Biochemist: The target is an RloB domain-containing protein from Hyphomicrobiales.

Target sequence: MRPPYPRVLIVCEGAKTEVSYFEEIRQKSRIPSVNVRVIHSPLGQEPKQIIEGAEQEFGKTKAFEKVYAVFDRDAHLTYANAIVMAEARDNRFKNDEKRLVGFKAIVSVPSFEFWLLLHFADIKAALHRNAALQELKKYLPEYRKGMKGIFQCTEANLEIAIERAKALKATSFRLPGNDAYTDVHELVISLRNLKK

Starting nanobody, numbered sequentially like the target: QVQLQESGGGLVQAGGSLRLSCAASGSTSSIDAMGWYRQAPGKEREFVAAIARDGTTGYADSVKGRFTISRDNAKNTVYLQMNSLKPEDTAVYYCAVRTRTDPDKRYWGQGTQVTVSS

Here is the predicted structure of the unmutated complex.
């Protein structure tokens, strides 16, 4: 029987990059796969479909206490709806142990690569998705979607990335039109603290 | 959606203090940052201060050391303590929030007048 800490479901937009990243964190933290399950969205890649797929996957066992839907803003039409859908589900239903289930959207603007870029550069301005990717490749020339070992490549700079992501929430506020944003640090912190 | 109600503006002598408040209501769960802008006559609206849900703050250089922003997350209320006020601080002060759903946009209050007499 496993130690009593929360069971977490992470449902990602992409089958490659995000899944590999969070699975690597799980493995390096030596968290059993029964406690943290990382999958790509079973119903599609639109943000609304990611929320619906996360709820469907939760419903199969009802074992999880925390559900995270991970997606990018990019140009997706259902982005705003998906955030509202997640908020409507957060602490609204119970799992198989009668505990309230946390249901969170973990989003990045423009994309997950922006979170990775914060490990190497203090970016405070909005970036288009292509610009974020191009900037990231200056620091990780071999980077491609689905690349293994992304957490290992970025881990040494994790603390500064977290601080940059936190600071960005206040500093990006200064300029209407600046949409630079990521929640990924909150999920990484949650996983890091899971056994505590 | 989100509705903002400012209060605390008024007339004050140079060197004095005021405290602005802004309460957010409606769909507040997605609010990720709150803050203040100001607009003096004939000038563009400018950033004053912001505070994120986790307490991280940012200030414009012109107010650093004189203004303090704080928030009460339970009440979805942001406060701006303005000390050592100068005539140059005279402006309409606007409360603003950013939401996770529209991070490039700001939802604005109607503004409160602050007038600093010399």
């Amino acid at each position: 029987m496993r130690p009593p800490y929360p069971r977490v479901l992470i449902v990602c937009e992409g089958a490659k990059t995000e899944v590999s990243y969070f699975e690597e964190i799980r493995q390096k933290s030596r968290i059993p796969s029964v406690n943290v399950r990382v999958i790509h969205s079973p119903l599609g890649q639109e943000p609304k479909q990611i929320i619906e797929g996360a709820e469907q996957e939760f419903g199969k066992t009802k074992a999880f206490e925390k559900v995270y839907a991970v997606f990018d803003r990019d140009a997706h039409l259902t982005y705003a709806n998906a955030i509202v859908m997640a908020e409507a589900r957060d602490n609204r239903f119970k799992n198989d142990e009668k505990r309230l289930v946390g249901f969170k959207a973990i989003v990045s603007v423009p994309s997950f690569e922006f979170w990775l870029l914060l490990h190497f550069a203090d970016i405070k301005a909005a970036l288009h998705r292509n610009a974020a990717l191009q900037e990231l490749k200056k620091y990780l020339p071999e980077y491609r979607k689905g690349m293994k070992g992304i957490f290992q490549c970025t881990e040494a700079n994790l603390e500064i990335a977290i601080e940059r992501a936190k600071a960005l929430k206040a500093t990006s506020f200064r300029l209407p039109g600046n949409d630079a944003y990521t929640d990924v640090h909150e999920l990484v912190i949650s996983l890091r603290n899971l056994k505590k | 959606q989100v509705q903002l109600q400012e209060s605390g503006g008024g007339l004050v002598q140079a060197g004095g203090s005021l405290r602005l408040s802004c309460a957010a209501s409606g769909s507040t769960s997605s609010i990720d940052a709150m803050g203040w802008y100001r607009q003096a006559p004939g000038k563009e609206r400018e950033f004053v201060a912001a505070i994120a849900r986790d307490g991280t703050t940012g200030y414009a250089d012109s107010v650093k050391g004189r203004f303090t922003i704080s928030r009460d997350n339970a009440k979805n209320t942001v406060y701006l303590q303005m000390n050592s006020l100068k005539p140059e601080d005279t402006a309409v002060y606007y409360c603003a929030v950013r939401t996770r759903t529209d991070p490039d946009k700001r939802y604005w209050g109607q503004g409160t007048q602050v007038t600093v007499s010399s």

Structural biologist: Every structure and binding outcome here is a computational prediction, not a measurement.

Biochemist: The first step is R106L in the binder's CDR3. What does the arginine touch?

Structural biologist: It hydrogen-bonds to the target backbone at S172, F173 and L175 and rests against F173 and P176. Leucine comes out behind in the prediction, with no reliable pose, probably because its side chain cannot donate hydrogen bonds. We keep arginine.

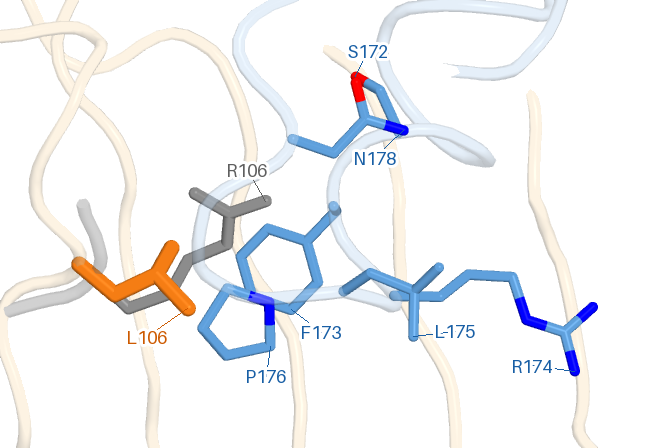
R106L overlaid on the earlier pose near target S172, F173 and L175, with the old side chain gray, the new orange and target residues blue. Here and below, any dashes link polar atoms that lie close in one sampled model; the text counts only contacts that most of the models share.

Biochemist: What about R98A in the same loop?

Structural biologist: R98 hydrogen-bonds to the target's S172 and K169 backbone, and contacts K169 and F173. The mutant is far less likely to bind, by the model, and its placement is uncertain. Alanine presumably lacks both the reach and the polar tip. We drop it.

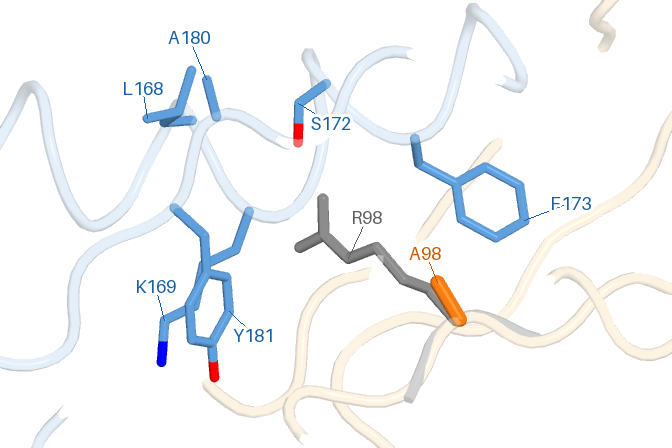
R98A overlaid on the earlier pose near target K169, S172 and F173.

Biochemist: And A52V in CDR2?

Structural biologist: The alanine lies against the target's K169. Valine is predicted to be advantageous and enters the working design. It touches both K169 and A170, so covering more of this helix may outweigh a few contacts lost elsewhere.

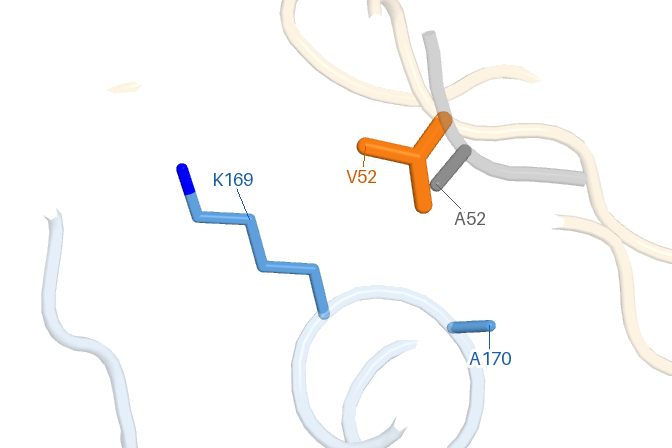
A52V beside target K169 and A170.

Biochemist: R98K keeps the positive charge. How does it fare?

Structural biologist: Here the arginine bonds to the target's S172 and K169 backbone and leans on F173. Lysine ranks far worse and is discarded. It retains S172 and F173 but misses the K169 backbone, and the pose shifts. Arginine's branched tip seems to bridge sites that a single amine cannot.

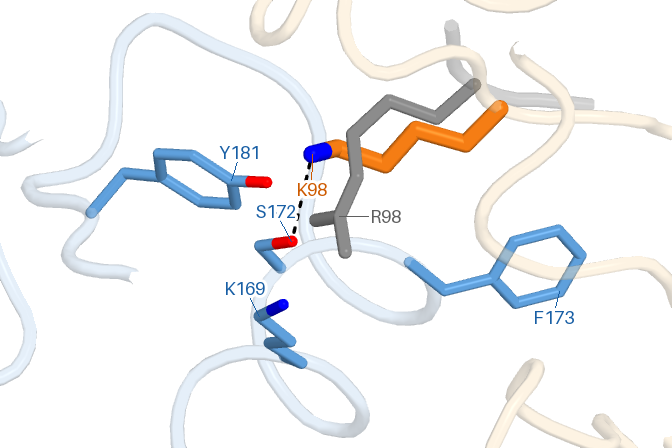
R98K with target K169, S172 and F173.

Biochemist: What happens with V97Y and T101Y together in CDR3?

Structural biologist: V97 only grazes the target's F173, while T101 sits on A80 and I83. The modelled interaction gets much weaker, so neither stays. Y97 still only grazes F173, Y101 trades I83 for V84, and the binder's D32 loses target Y181. Added bulk may be responsible, but neither tyrosine can be singled out.

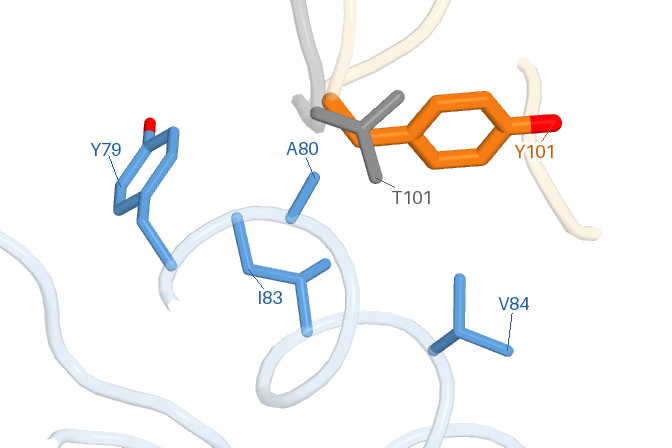
T101Y with target A80, I83 and V84.

Biochemist: How about G58I in CDR2?

Structural biologist: Glycine scarcely reaches the target's A170. Isoleucine is predicted to be tolerated, ranking about level, and is not adopted. It settles against A170 and T171, but the binder's D32 and R100 lose hydrogen bonds to target Y181, perhaps cancelling the gain.

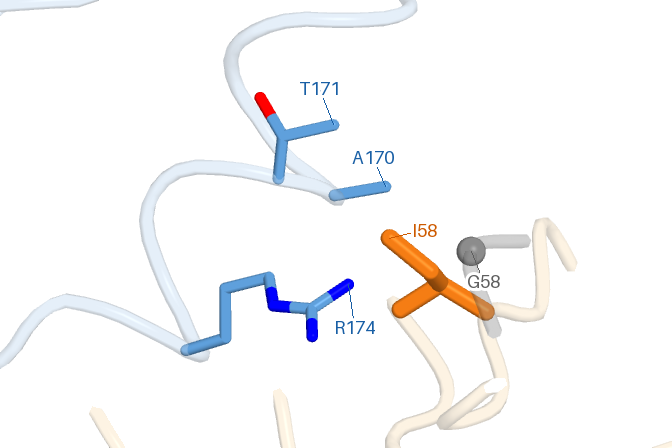
G58I near target A170, T171 and R174.

Biochemist: What does D104G do in CDR3?

Structural biologist: The aspartate forms a salt bridge with the target's R73, touches G177 and D179, and shares a backbone hydrogen bond with G177. Glycine comes out ahead in the prediction and joins the working design. The backbone bond survives without the salt bridge, and the binder's P103 moves from target R73 to Y181. Possibly the loop settles more easily, or benefits from losing an acid beside the target's D179.

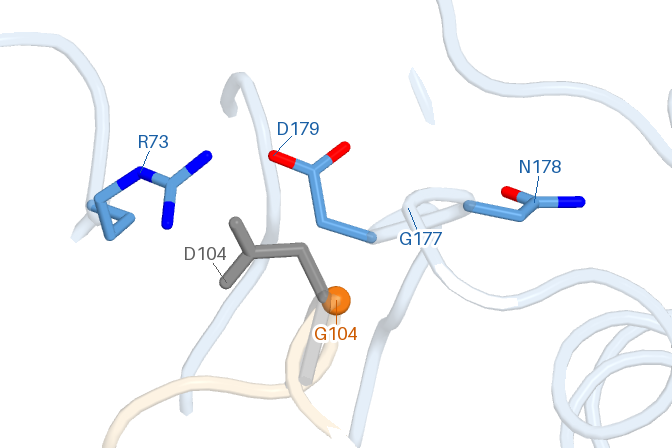
D104G with target R73, G177 and D179.

Biochemist: And R100S, also in CDR3?

Structural biologist: R100 makes salt bridges with the target's E87 and D183, hydrogen-bonds to Y181 and the A105 backbone, and lies on I83. Serine is predicted to be severely damaging, leaving no dependable pose, so arginine stays. A short, neutral side chain probably cannot serve this acidic site.

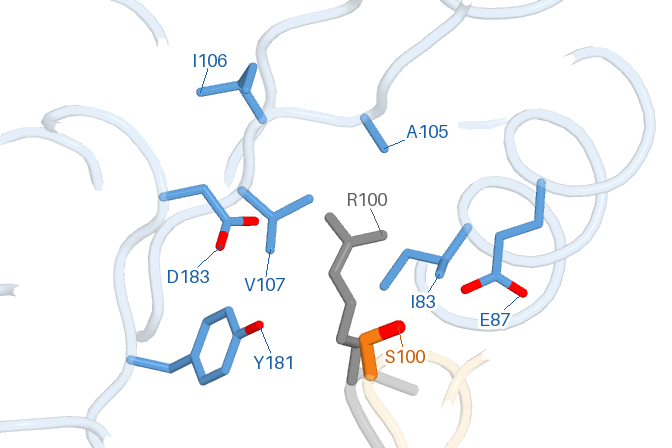
R100S overlaid on the earlier pose near target E87, Y181 and D183.

Biochemist: What about R106P?

Structural biologist: That arginine still bonds to the target backbone at S172, F173 and L175, alongside P176. Proline ranks far worse and is set aside. It merely brushes P176, and the binder's D32 swaps target Y181 for K169. Like leucine it lacks side-chain donors, and it may also distort the loop.

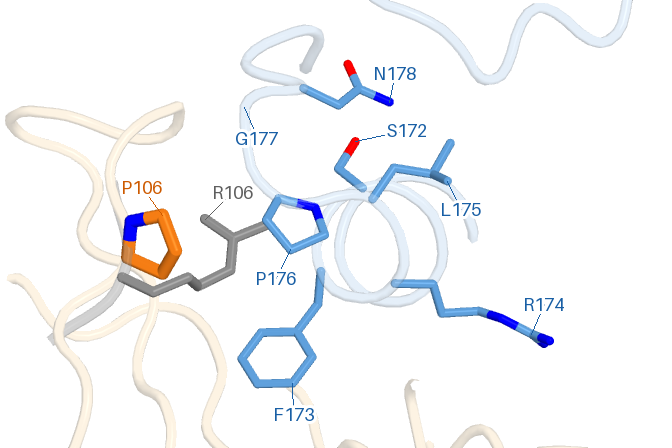
R106P with target S172, F173, L175 and P176.

Biochemist: How do S29D in CDR1 and A50G in CDR2 fare together?

Structural biologist: S29 hydrogen-bonds to the target's E87, and A50 contacts F173. The pair is much less likely to bind, by the model, with no trustworthy pose, and we keep neither. Aspartate could repel E87, and glycine removes a methyl group from beside F173; either or both might matter.

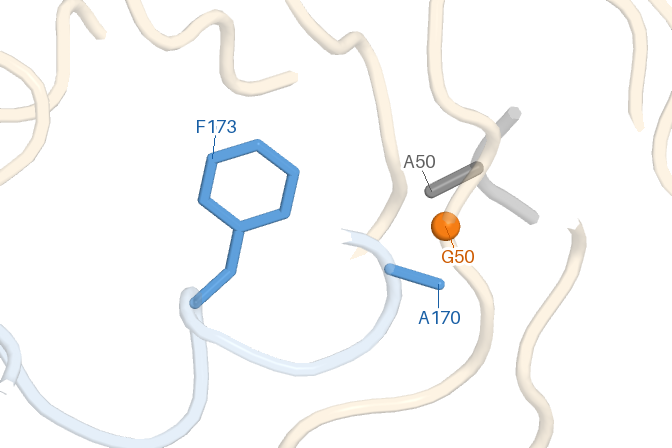
A50G near target A170 and F173.

Biochemist: And R98N with R100I?

Structural biologist: R98 engages the target's K169, S172 and F173, while R100 reaches sites including E87 and D183. The double mutant falls far behind in the prediction and cannot be placed reliably. Both arginines stay. Losing two long, charged donors is the likely cause, though their shares cannot be separated.

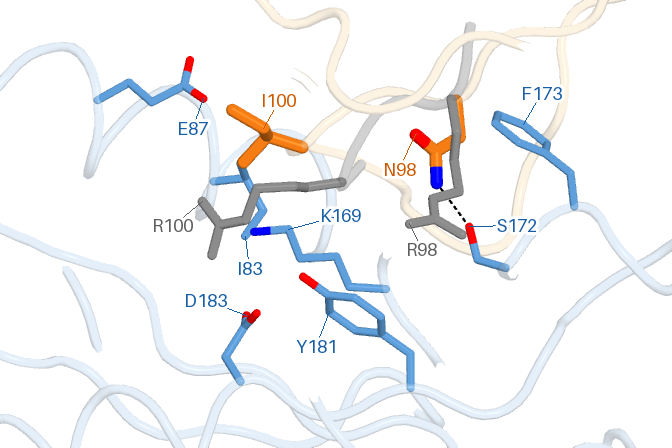
R98N and R100I with target K169, S172, E87 and D183.

Biochemist: What about G58D with P103Q?

Structural biologist: G58 just skims the target's A170, and P103 in CDR3 rests on D179 and Y181. The modelled interaction gets stronger, and both mutations enter the working design. D58 contacts A170 and T171 and forms a salt bridge with R174. Q103 keeps proline's contacts and adds a hydrogen bond to Y79. Either new polar link could account for the gain.

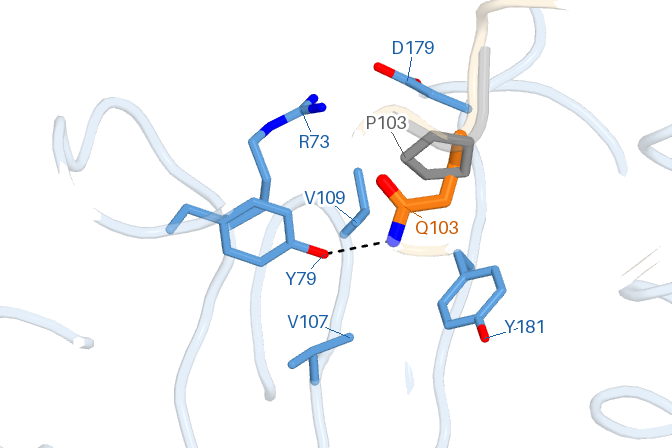
P103Q with target Y79, D179 and Y181.

Biochemist: Does T56V in CDR2 change anything?

Structural biologist: Threonine has only glancing contact with the target's K166 and A170. Valine ranks about the same, so we keep threonine. It sits more closely on K166, but the similar shapes seem interchangeable at this edge.

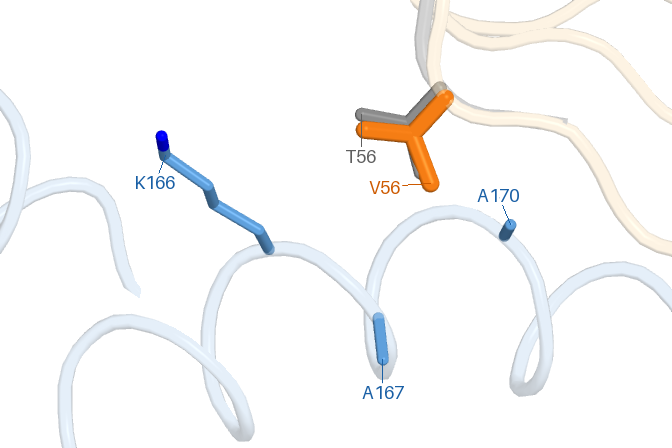
T56V near target K166 and A170.

Biochemist: And A96Y, at the base of CDR3?

Structural biologist: The alanine nestles against the target's F173. Tyrosine is predicted to be very damaging and is dropped. It hydrogen-bonds to the F173 backbone, but the pose shifts and the binder's S29, S30 and D32 lose their bonds to target E87 and Y181. The ring is probably too large here.

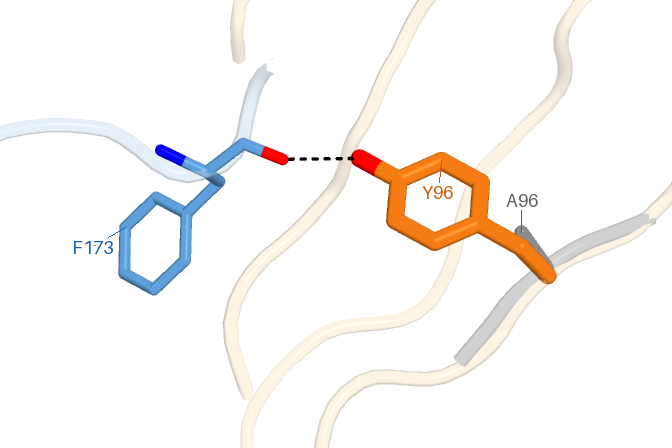
A96Y at target F173, with the old binder overlaid on the new pose.

Biochemist: What does D32N do in CDR1?

Structural biologist: D32 lies against the target's Y181 and hydrogen-bonds to it. Asparagine ranks far worse, so aspartate remains. N32 leaves Y181 and only brushes K169, while the binder's S30 and Y37 lose bonds to target E87 and R174. The charge may help organize the interface. Losing Y181 alone cannot explain it, since G58I does that without a predicted penalty.

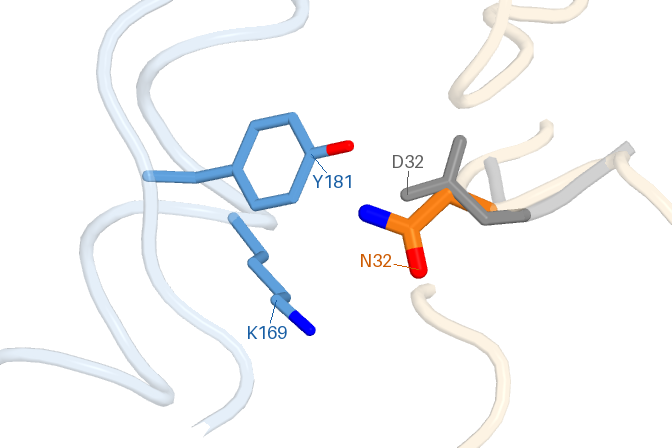
D32N with target K169 and Y181.

Biochemist: How about D58P?

Structural biologist: D58 touches the target's A170 and T171 and pairs with R174. Proline is far less likely to bind, by the model, and is not kept. It touches only A170, and the binder's Y37 and W108 lose target P176. Glycine and isoleucine also lack the salt bridge, so proline may additionally strain the backbone.

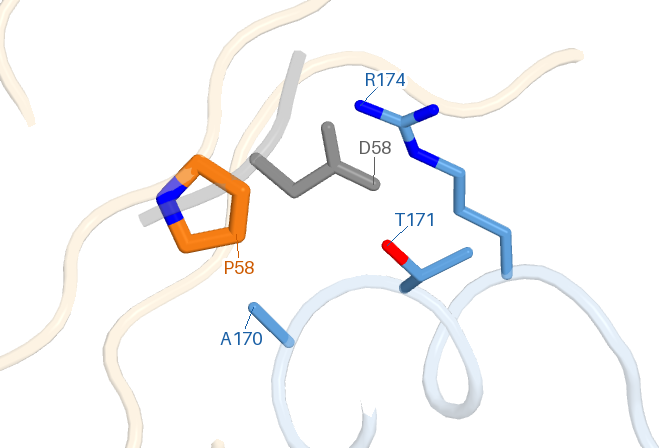
D58P with target A170, T171 and R174.

Biochemist: And R100N?

Structural biologist: The arginine links the target's E87, D183, Y181 and A105 and covers I83. The modelled interaction gets far weaker, and we keep arginine. Asparagine finds no stable target contact, the pose shifts, and CDR1 loses its bonds to E87 and Y181. As with serine, polarity without length or charge appears insufficient.

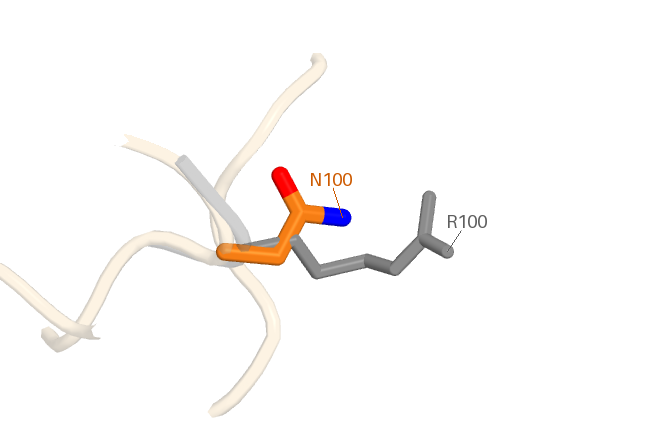
R100N, with the old binder overlaid on the new pose and no target residue close enough to draw.

Biochemist: Which design is best overall?

Structural biologist: The one carrying A52V, G58D, P103Q and D104G. It ranks far better than the start, and its predicted interface is confident.

Final sequence: QVQLQESGGGLVQAGGSLRLSCAASGSTSSIDAMGWYRQAPGKEREFVAAIVRDGTTDYADSVKGRFTISRDNAKNTVYLQMNSLKPEDTAVYYCAVRTRTDQGKRYWGQGTQVTVSS

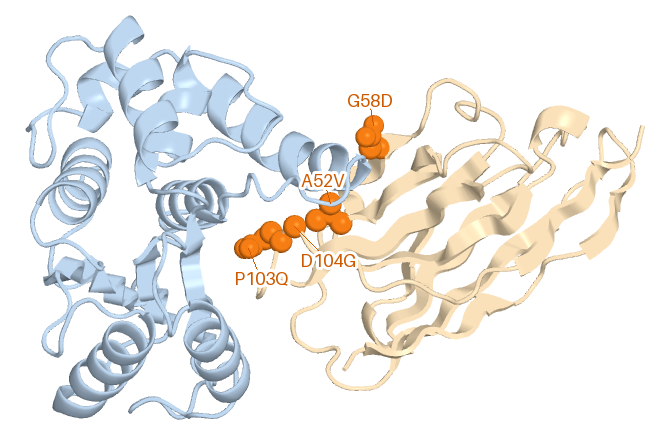
The final complex, with the target pale blue, the binder pale orange and side chains that differ from the start as orange spheres.

Biochemist: So what does this target want from a binder?

Structural biologist: The predictions favor three CDR3 arginines: R98 for the target's K169 and S172, R100 for its acidic E87 and D183, and R106 for its backbone from S172 to L175. They favor cradling the target's F173 with the binder's aromatic Y37 and F47 and small A33, A50 and A96, although several of those are never varied. In CDR1, they favor keeping D32 at target Y181, with S29 and S30 bonding to E87.

Predicted gains come from a modest hydrophobic side chain at binder position 52, glycine at 104, and the combination of aspartate at 58, facing target R174, with glutamine at 103, facing Y79. The predictions argue against replacing any of the three arginines, neutralizing D32, placing a large ring at 96, or putting proline at 58 or 106.